A phenylalanine on one of the target's helices lies at the heart of this site, touched by phenylalanines from the CDR3 loop of a 115-residue nanobody. The target is a TetR family transcriptional regulator from Micrococcales. Every structure here is modeled, and every verdict on binding is a prediction drawn from those models, not a measurement.

Target sequence: MTESPLPETETTGERRQSKEERRAAYLGAAARLFASHGYRGVSIEDLGAACGVSGPAVYRHFANKQAVLADLLLGVSRSLLDGGTLVASDGPAPDVVLQRLVAFQADFALSNADVIRVQDRDLGNLDDSSAGEVRRLQRDYIAVWTAQLQRLHPEESSDGARQRAQAVFGLLNSTPHSNTKEDAATQRSRLVAMAWAALSAPVR

Starting nanobody: QLQLVESGGGLVQAGGSMRLSCAASRNIEFYEMGWHRQAPGKQRELVAKILGDVTNYADSVKGRFTISRDNTKNTVYLQMNSLKVEDTAVYYCAAKFQAFFLEYWGQGTQVTVSS

Computed backbone of the complex, before any changes:
């Protein structure tokens, strides 16, 4: 159902944000607040205040704080799986595909350190159903990388390739812990180079 | 985080042309980049978006506006031709990492088309 009709001349677009835009704003604020204060240290009222609204306004979109966390972590996990799958469909050789996957993950991690921090620290605050789905999506995303790693290193076992991919994710997802004075381009270049070195290292 | 800064707006006569630029603070290759506009008293509307090489336009601007990107400069452009008075609005640059719902927005640049 749409909102009630507005007066023709008195309403600005700022007051008529779609439910979808409002929901995205709440999730963005939640990522920042959870990363800064921890999941348990943030209330729905804090989230509302960060978005210039009351707690009841937030409750119209989310049943509770756990639902906010679930939507945030499911959303990021789906986005990475879908984007990574698309990147992996685009190249003929595994080294090219893996280098593109590294760039993809690095760019996500550099722009979304708050989300990564929440994922690392607060996954345990999800109910079993949501946590299970997040973990499934994460496994499917790792599998995109593992498939390419087995093409690059045909002598490596699937378990070995999975462990290598997991280690590289740890490297790329280190951005919440970085305290660097480097410019953005230098930071990106360093992460990409180190990740590629790890992916291309000989099989033991 | 990702920061977006628009430029290139201003006053232009109807029938004229203008190019808007949006400079991003980080690599935008894997971002869906878009231009939105908001005229006084109206809802913000999508004008154009680009993901990779795939573009999409609002019906009201098809054939007149062109979105493009230069990933080496982390910049997105909106070339606006055959401008009409109804194109008058604040134009906002937006970025979304693939299908992720979090969006980054610029502060906007005013475009005013005079008759």
């Amino acid at each position: 159902m749409t909102e009630s009709p507005l007066p023709e001349t008195e309403t600005t677009g700022e007051r008529r944000q779609s439910k979808e835009e409002r929901r995205a704003a709440y999730l963005g604020a939640a990522a920042r607040l959870f990363a800064s204060h921890g999941y348990r240290g943030v209330s729905i009222e804090d989230l509302g205040a960060a978005c210039g609204v009351s707690g009841p306004a937030v409750y119209r979109h989310f049943a509770n704080k756990q639902a906010v966390l679930a939507d945030l972590l499911l959303g990021v996990s789906r986005s990475l799986l879908d984007g990574g799958t698309l990147v992996a469909s685009d190249g003929p050789a595994p080294d090219v595909v893996l280098q593109r996957l590294v760039a993809f993950q690095a760019d996500f991690a550099l722009s979304n350190a708050d989300v990564i921090r929440v994922q690392d620290r607060d996954l345990g605050n999800l109910d079993d159903s949501s946590a299970g789905e997040v973990r499934r999506l994460q496994r499917d995303y790792i599998a995109v990388w593992t498939a390419q790693l087995q093409r690059l290193h045909p002598e490596e076992s699937s378990d070995g390739a999975r462990q290598r991919a997991q280690a590289v994710f740890g490297l790329l997802n280190s951005t919440p812990h970085s305290n660097t004075k480097e410019d953005a381009a230098t930071q990106r270049s360093r992460l990409v180079a180190m990740a590629w070195a790890a992916l291309s290292a000989p099989v033991r | 985080q990702l920061q977006l800064v628009e430029s290139g707006g201003g006053l232009v006569q109807a029938g004229g042309s203008m190019r808007l630029s949006c400079a991003a603070s980080r690599n935008i290759e894997f971002y869906e980049m878009g231009w939105h506009r908001q005229a006084p008293g109206k809802q913000r509307e999508l004008v154009a978006k680009i993901l990779g090489d795939v573009t999409n336009y609002a019906d009201s601007v098809k054939g007149r506006f062109t979105i493009s990107r230069d990933n080496t400069k982390n910049t997105v452009y909106l070339q606006m031709n055959s401008l009409k008075v109804e194109d008058t609005a604040v134009y906002y640059c937006a970025a979304k990492f693939q299908a992720f719902f979090l969006e980054y927005w610029g502060q906007g640049t005013q475009v005013t088309v005079s008759s």

Numbering runs sequentially along each chain, not by an antibody scheme. At the start, binder Phe97 and Phe100 both meet that phenylalanine, target Phe108, while binder Phe101 and Leu102 reach target Leu27. In CDR1, binder Phe30 rests against target Val87, Ala103, Phe104 and Asp107. Each step mutates the binder and is compared with the baseline, the best design so far.

## Step 1: positions 102 and 104

Methionine goes in place of Leu102, which touches target Leu27, and leucine in place of Tyr104, which hydrogen-bonds to target Asn112 and the Ser111 backbone. Predicted binding is weaker, and the pair is dropped. The variant has no reliable pose. Leucine's side chain cannot make the tyrosine's hydrogen bonds, a plausible cost, though either mutation could be responsible.

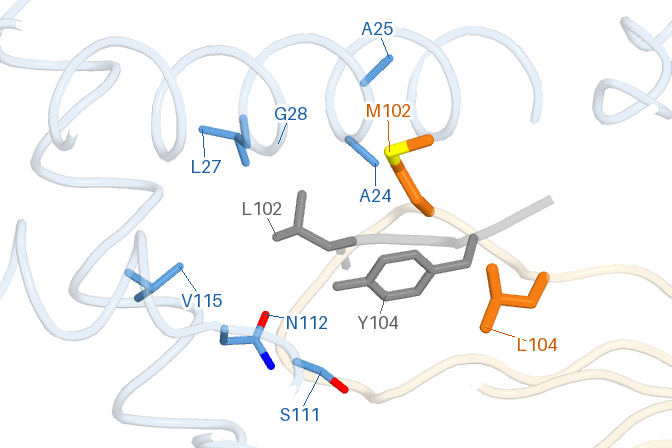
Methionine in place of Leu102 and leucine in place of Tyr104 near target Leu27, Ser111 and Asn112, with old side chains gray, new ones orange and target residues blue. Dashes in these pictures mark polar contacts in a single prediction; the description keeps to bonds found in a majority of the models.

## Step 2: position 31

In CDR1, Tyr31 hydrogen-bonds to target Ser111. Lysine in its place is computed to be unfavorable. The model cannot place this variant with confidence, but a flexible, charged side chain may be a poor substitute for a hydroxyl held on a rigid ring.

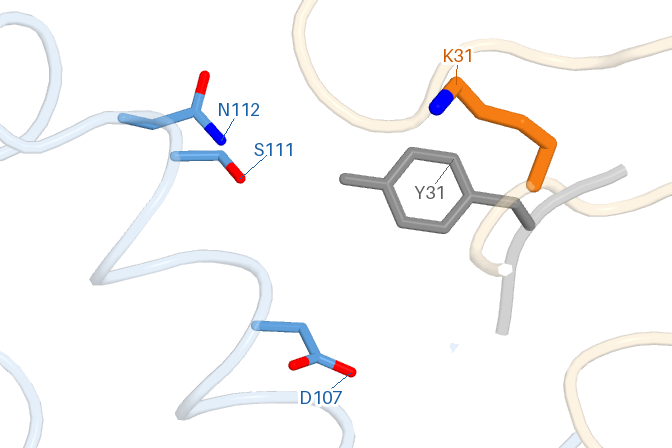
Lysine in place of Tyr31, with target Asp107, Ser111 and Asn112.

## Step 3: position 101

This step puts asparagine in place of Phe101, whose ring lies against target Leu27, Leu72 and Gly75. Predicted affinity decreases. No dependable pose emerges, but a polar amide probably suits this leucine-lined patch poorly, since it would give up water without finding good hydrogen-bond partners.

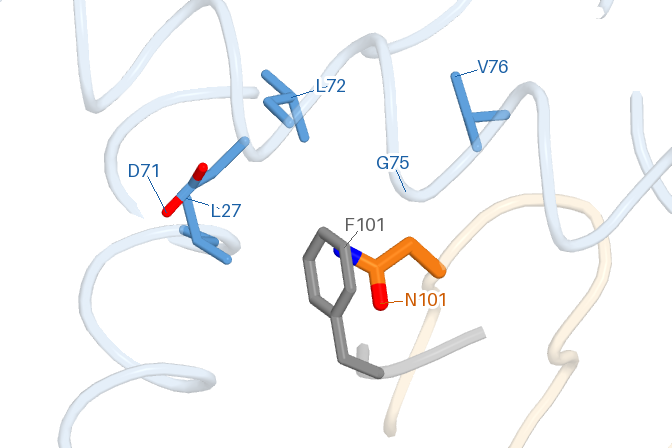
Asparagine in place of Phe101, overlaid on the baseline pose beside target Leu27, Leu72 and Gly75.

## Step 4: positions 98 and 102

Arginine in place of Gln98 comes with isoleucine in place of Leu102. The glutamine contacts target Gly83 and Phe104, and the leucine target Leu27. Together the mutations are predicted to destabilize the complex. The new contacts are uncertain, and the effect of added charge cannot be separated from that of altered branching.

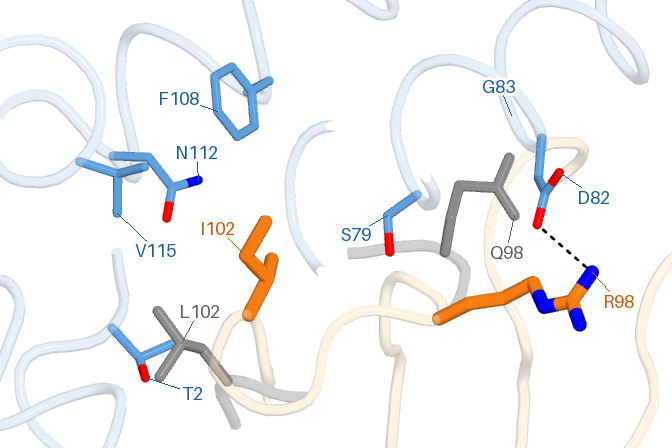
Arginine in place of Gln98 and isoleucine in place of Leu102, with target Ser79, Asp82, Gly83 and Phe108.

## Step 5: positions 31 and 100

Phenylalanine goes in place of Tyr31, the partner of target Ser111, and leucine in place of Phe100, which covers target Gly75, Val76, Ser79, Phe108 and Val115. The combination is computed to be unfavorable, and its pose is unresolved. Losing the hydroxyl at 31 or shrinking the side chain at 100 could each explain this.

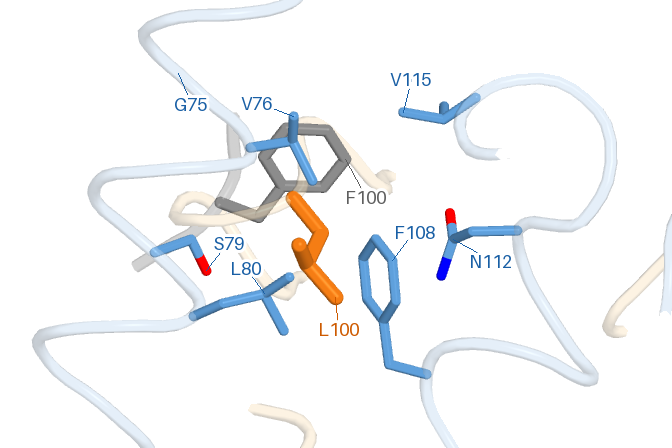
Leucine in place of Phe100, overlaid on the baseline pose near target Val76, Ser79 and Phe108.

## Step 6: positions 100 and 102

Here isoleucine stands in place of Phe100, on the patch around target Val76 and Phe108, and phenylalanine in place of Leu102, beside target Leu27. Predicted affinity is about the same, so the starting design remains the baseline. Ile100 keeps target Val76, Ser79 and Phe108 but loses Gly75 and Val115, while Phe102 adds target Gly28 and Leu72. A gain at one position may offset a loss at the other.

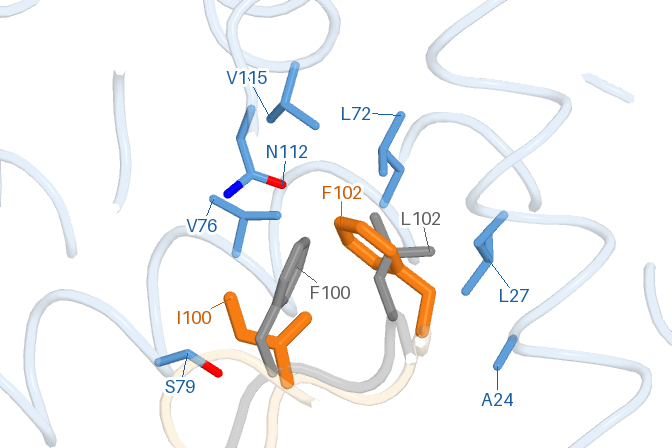
Isoleucine in place of Phe100 and phenylalanine in place of Leu102, with target Leu27, Leu72, Val76 and Ser79.

## Step 7: positions 97 and 101

Tyrosine goes in place of both Phe97, which meets target Phe104, Asp107 and Phe108, and Phe101, which meets target Leu27, Leu72 and Gly75. Predicted binding is weaker. No trustworthy pose results. Burying a hydroxyl against either largely nonpolar surface could be costly, but neither mutation is tested alone.

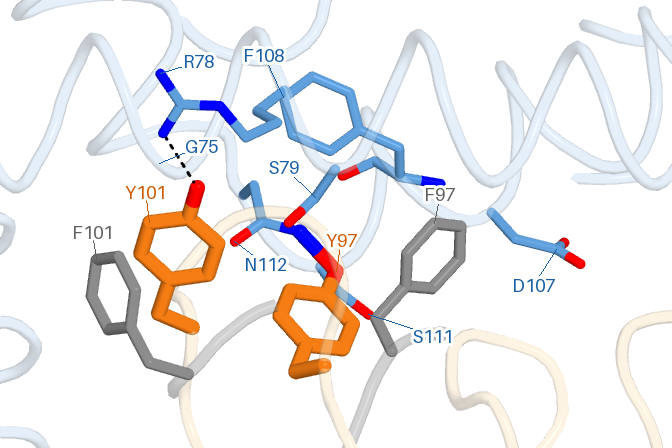
Tyrosine in place of Phe97 and Phe101, with target Gly75, Ser79, Asp107 and Phe108.

## Step 8: position 99

Ala99 only grazes target Ser79. With arginine in its place, predicted affinity increases greatly, and this variant becomes the baseline. Arg99 makes no persistent contact with the target, so the contacts do not explain the gain.

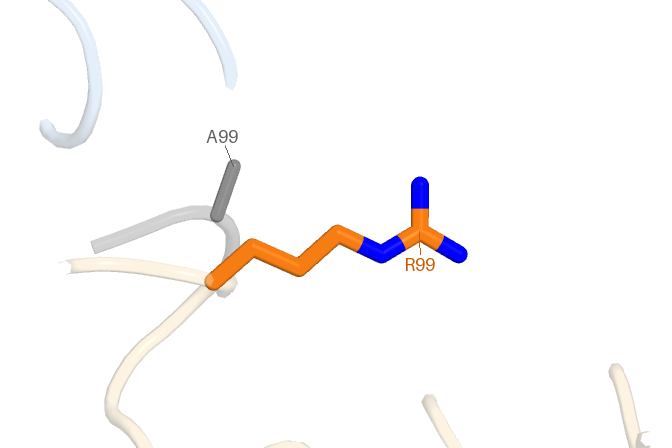
Arginine in place of Ala99, with no target residue close enough to be drawn.

## Step 9: position 101

Proline goes in place of Phe101, which now touches target Leu27 and Leu72. The mutation is predicted to stabilize the complex and is carried forward with Arg99. Pro101 sits against target Leu27 and Gly75, and binder Glu103 gains a contact with target Ala24. Unlike asparagine, proline keeps the position nonpolar, and its ring may also steady the loop's turn.

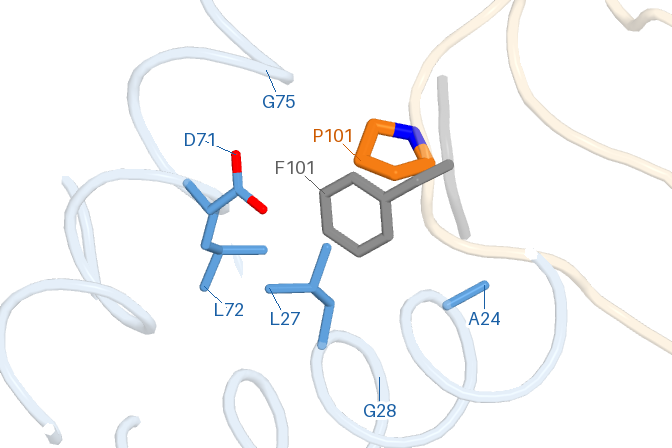
Proline in place of Phe101, with target Leu27, Leu72 and Gly75.

## Step 10: positions 102 and 104

Tyrosine in place of Leu102 is paired with arginine in place of Tyr104. The leucine touches target Leu27 and Gly28, and Tyr104 hydrogen-bonds to target Asn112 and the Ser111 backbone. Predicted binding is stronger, and both mutations join the baseline.

Tyr102 spreads over target Ala24, Leu27, Gly28, Ala31 and Leu72. Arg104 preserves the hydrogen bonds and adds a salt bridge to target Asp114. Nearby, Pro101 gains target Val76, while Gln98 loses target Gly83 and Phe100 loses target Gly75 and Val115. Broader packing and charge pairing may both help, but their shares are unknown.

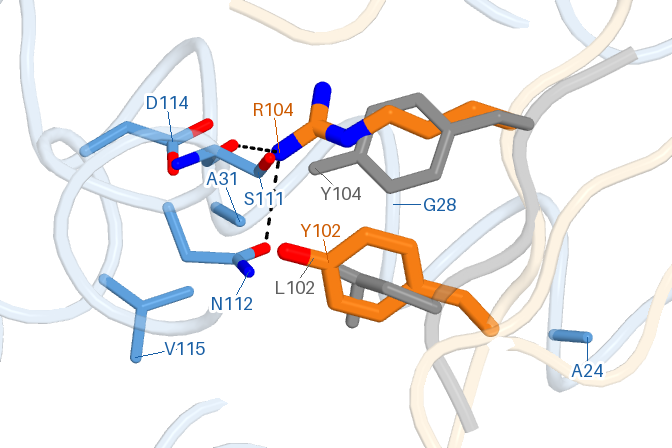
Tyrosine in place of Leu102 and arginine in place of Tyr104, with target Ala24, Ala31, Asn112 and Asp114.

## Step 11: position 97

This step tries proline in place of Phe97, still seated against target Phe104, Asp107 and Phe108. Predicted affinity decreases sharply. The model finds no convincing pose. Proline likely forfeits packing against the target's aromatic rings and may also distort the loop.

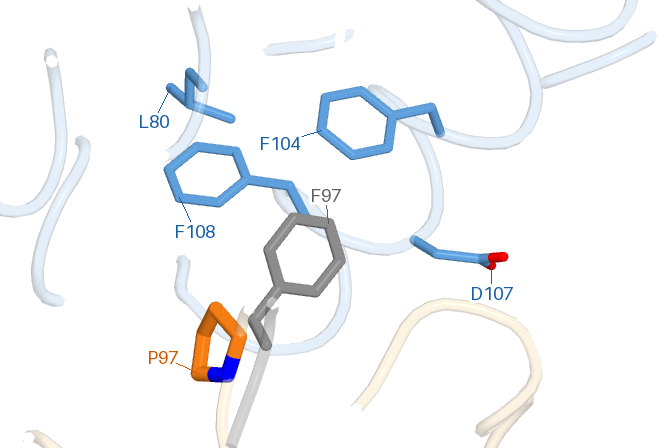
Proline in place of Phe97, overlaid on the baseline pose near target Phe104, Asp107 and Phe108.

## Step 12: position 100

Phe100 now contacts target Val76, Ser79, Phe108 and Asn112, and its backbone hydrogen-bonds to that serine. Proline in its place is computed to be highly unfavorable. The pose is uncertain, but proline has a short reach, a constrained backbone and no amide hydrogen, so both the packing and the hydrogen bond may suffer.

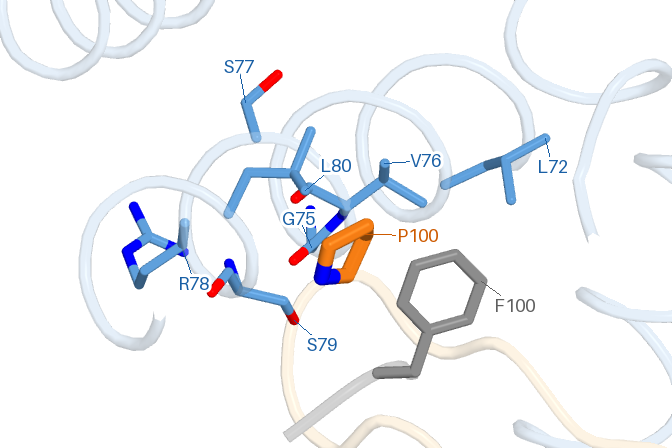
Proline in place of Phe100, overlaid on the baseline pose near target Gly75, Val76 and Ser79.

## Step 13: position 101

Glutamine goes in place of Pro101, which rests on target Gly75 and Val76. Predicted binding is far weaker. Although the new contacts cannot be read reliably, the result echoes asparagine: a polar amide seems ill suited here, and any stiffening from proline is lost too.

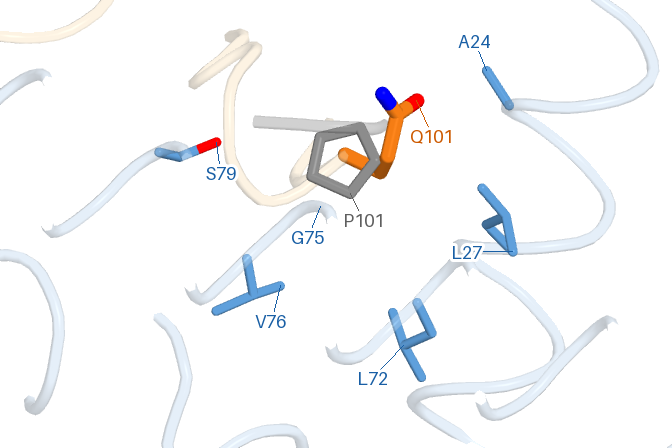
Glutamine in place of Pro101, overlaid on the baseline pose near target Leu27, Gly75 and Val76.

## Step 14: position 99

In the current baseline, Arg99 hydrogen-bonds through its backbone to target Ser79. Tyrosine in its place is predicted to destabilize the complex severely, and no clear pose remains. Tyrosine could in principle make the same backbone bond, so the preference for arginine may reflect charge or loop shape, which the contacts do not establish.

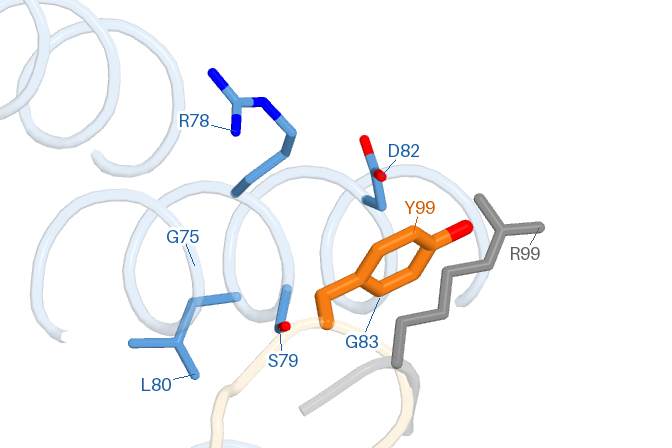
Tyrosine in place of Arg99, overlaid on the baseline pose near target Arg78, Ser79 and Asp82.

## Step 15: position 100

Leucine goes in place of Phe100, this time alone, where the ring meets target Val76, Ser79, Phe108 and Asn112. Predicted binding is essentially unchanged, and the baseline stays. Leu100 retains target Val76 and Phe108 and the backbone bond to Ser79. Elsewhere, Arg26 gains target Ser111, Pro101 regains target Leu27, and Tyr102 trades target Ala24 and Ala31 for a hydrogen bond to Asn112, while Arg104 loses its salt bridge. This tolerance points toward the mutation of Tyr31 as the liability in step 5, though the baseline there differs.

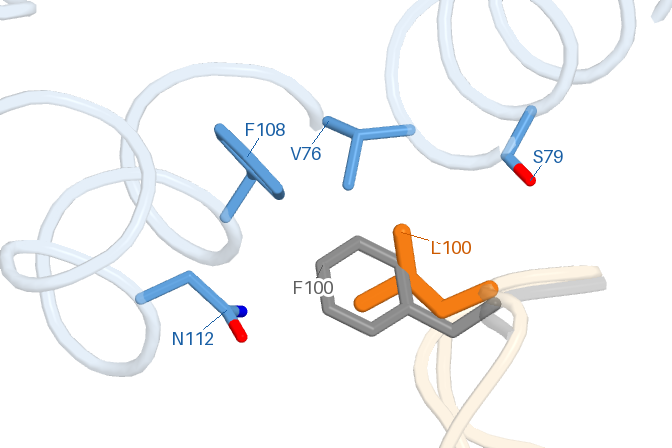
Leucine in place of Phe100, with target Val76, Ser79, Phe108 and Asn112.

## The resulting design and what the target favors

The best design is that of step 10, carrying Arg99, Pro101, Tyr102 and Arg104. Its predicted binding is far stronger than the start's, and its interface is modeled with confidence.

Final nanobody: QLQLVESGGGLVQAGGSMRLSCAASRNIEFYEMGWHRQAPGKQRELVAKILGDVTNYADSVKGRFTISRDNTKNTVYLQMNSLKVEDTAVYYCAAKFQRFPYERWGQGTQVTVSS

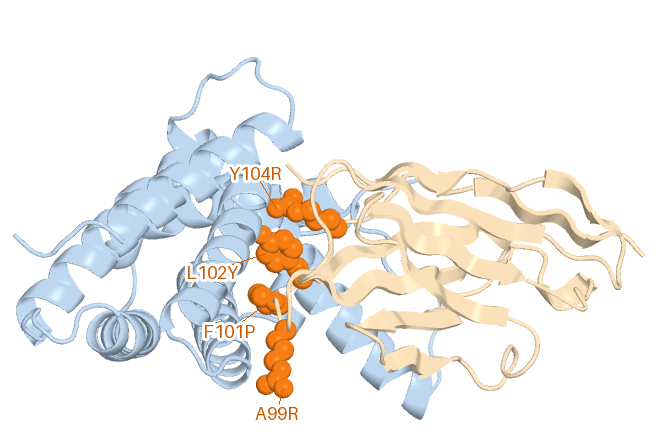
The whole final complex, with the target pale blue, the binder pale orange and side chains that differ from the start as orange spheres.

The predictions favor a CDR3 with a nonpolar contact surface and polar flanks. Binder position 97 is best kept as phenylalanine against target Phe104 and Phe108. Position 100 suits a sizable hydrophobic residue, phenylalanine or leucine, with its backbone bonded to target Ser79. Proline is preferred at 101, over target Gly75 and Val76. Tyrosine at 102 and arginine at 104 are favored as a pair, one covering the surface around target Leu27 and the other reaching target Ser111, Asn112 and Asp114. Arginine at 99 brings the largest predicted gain, despite having no steady side-chain partner.

In CDR1, the models support keeping Tyr31 bonded to target Ser111. Binder Phe30 adds packing and Glu29 pairs with target Arg100, though neither is varied here. The predictions argue against proline at 97 or 100, polar amides at 101, tyrosine at 99 and lysine at 31.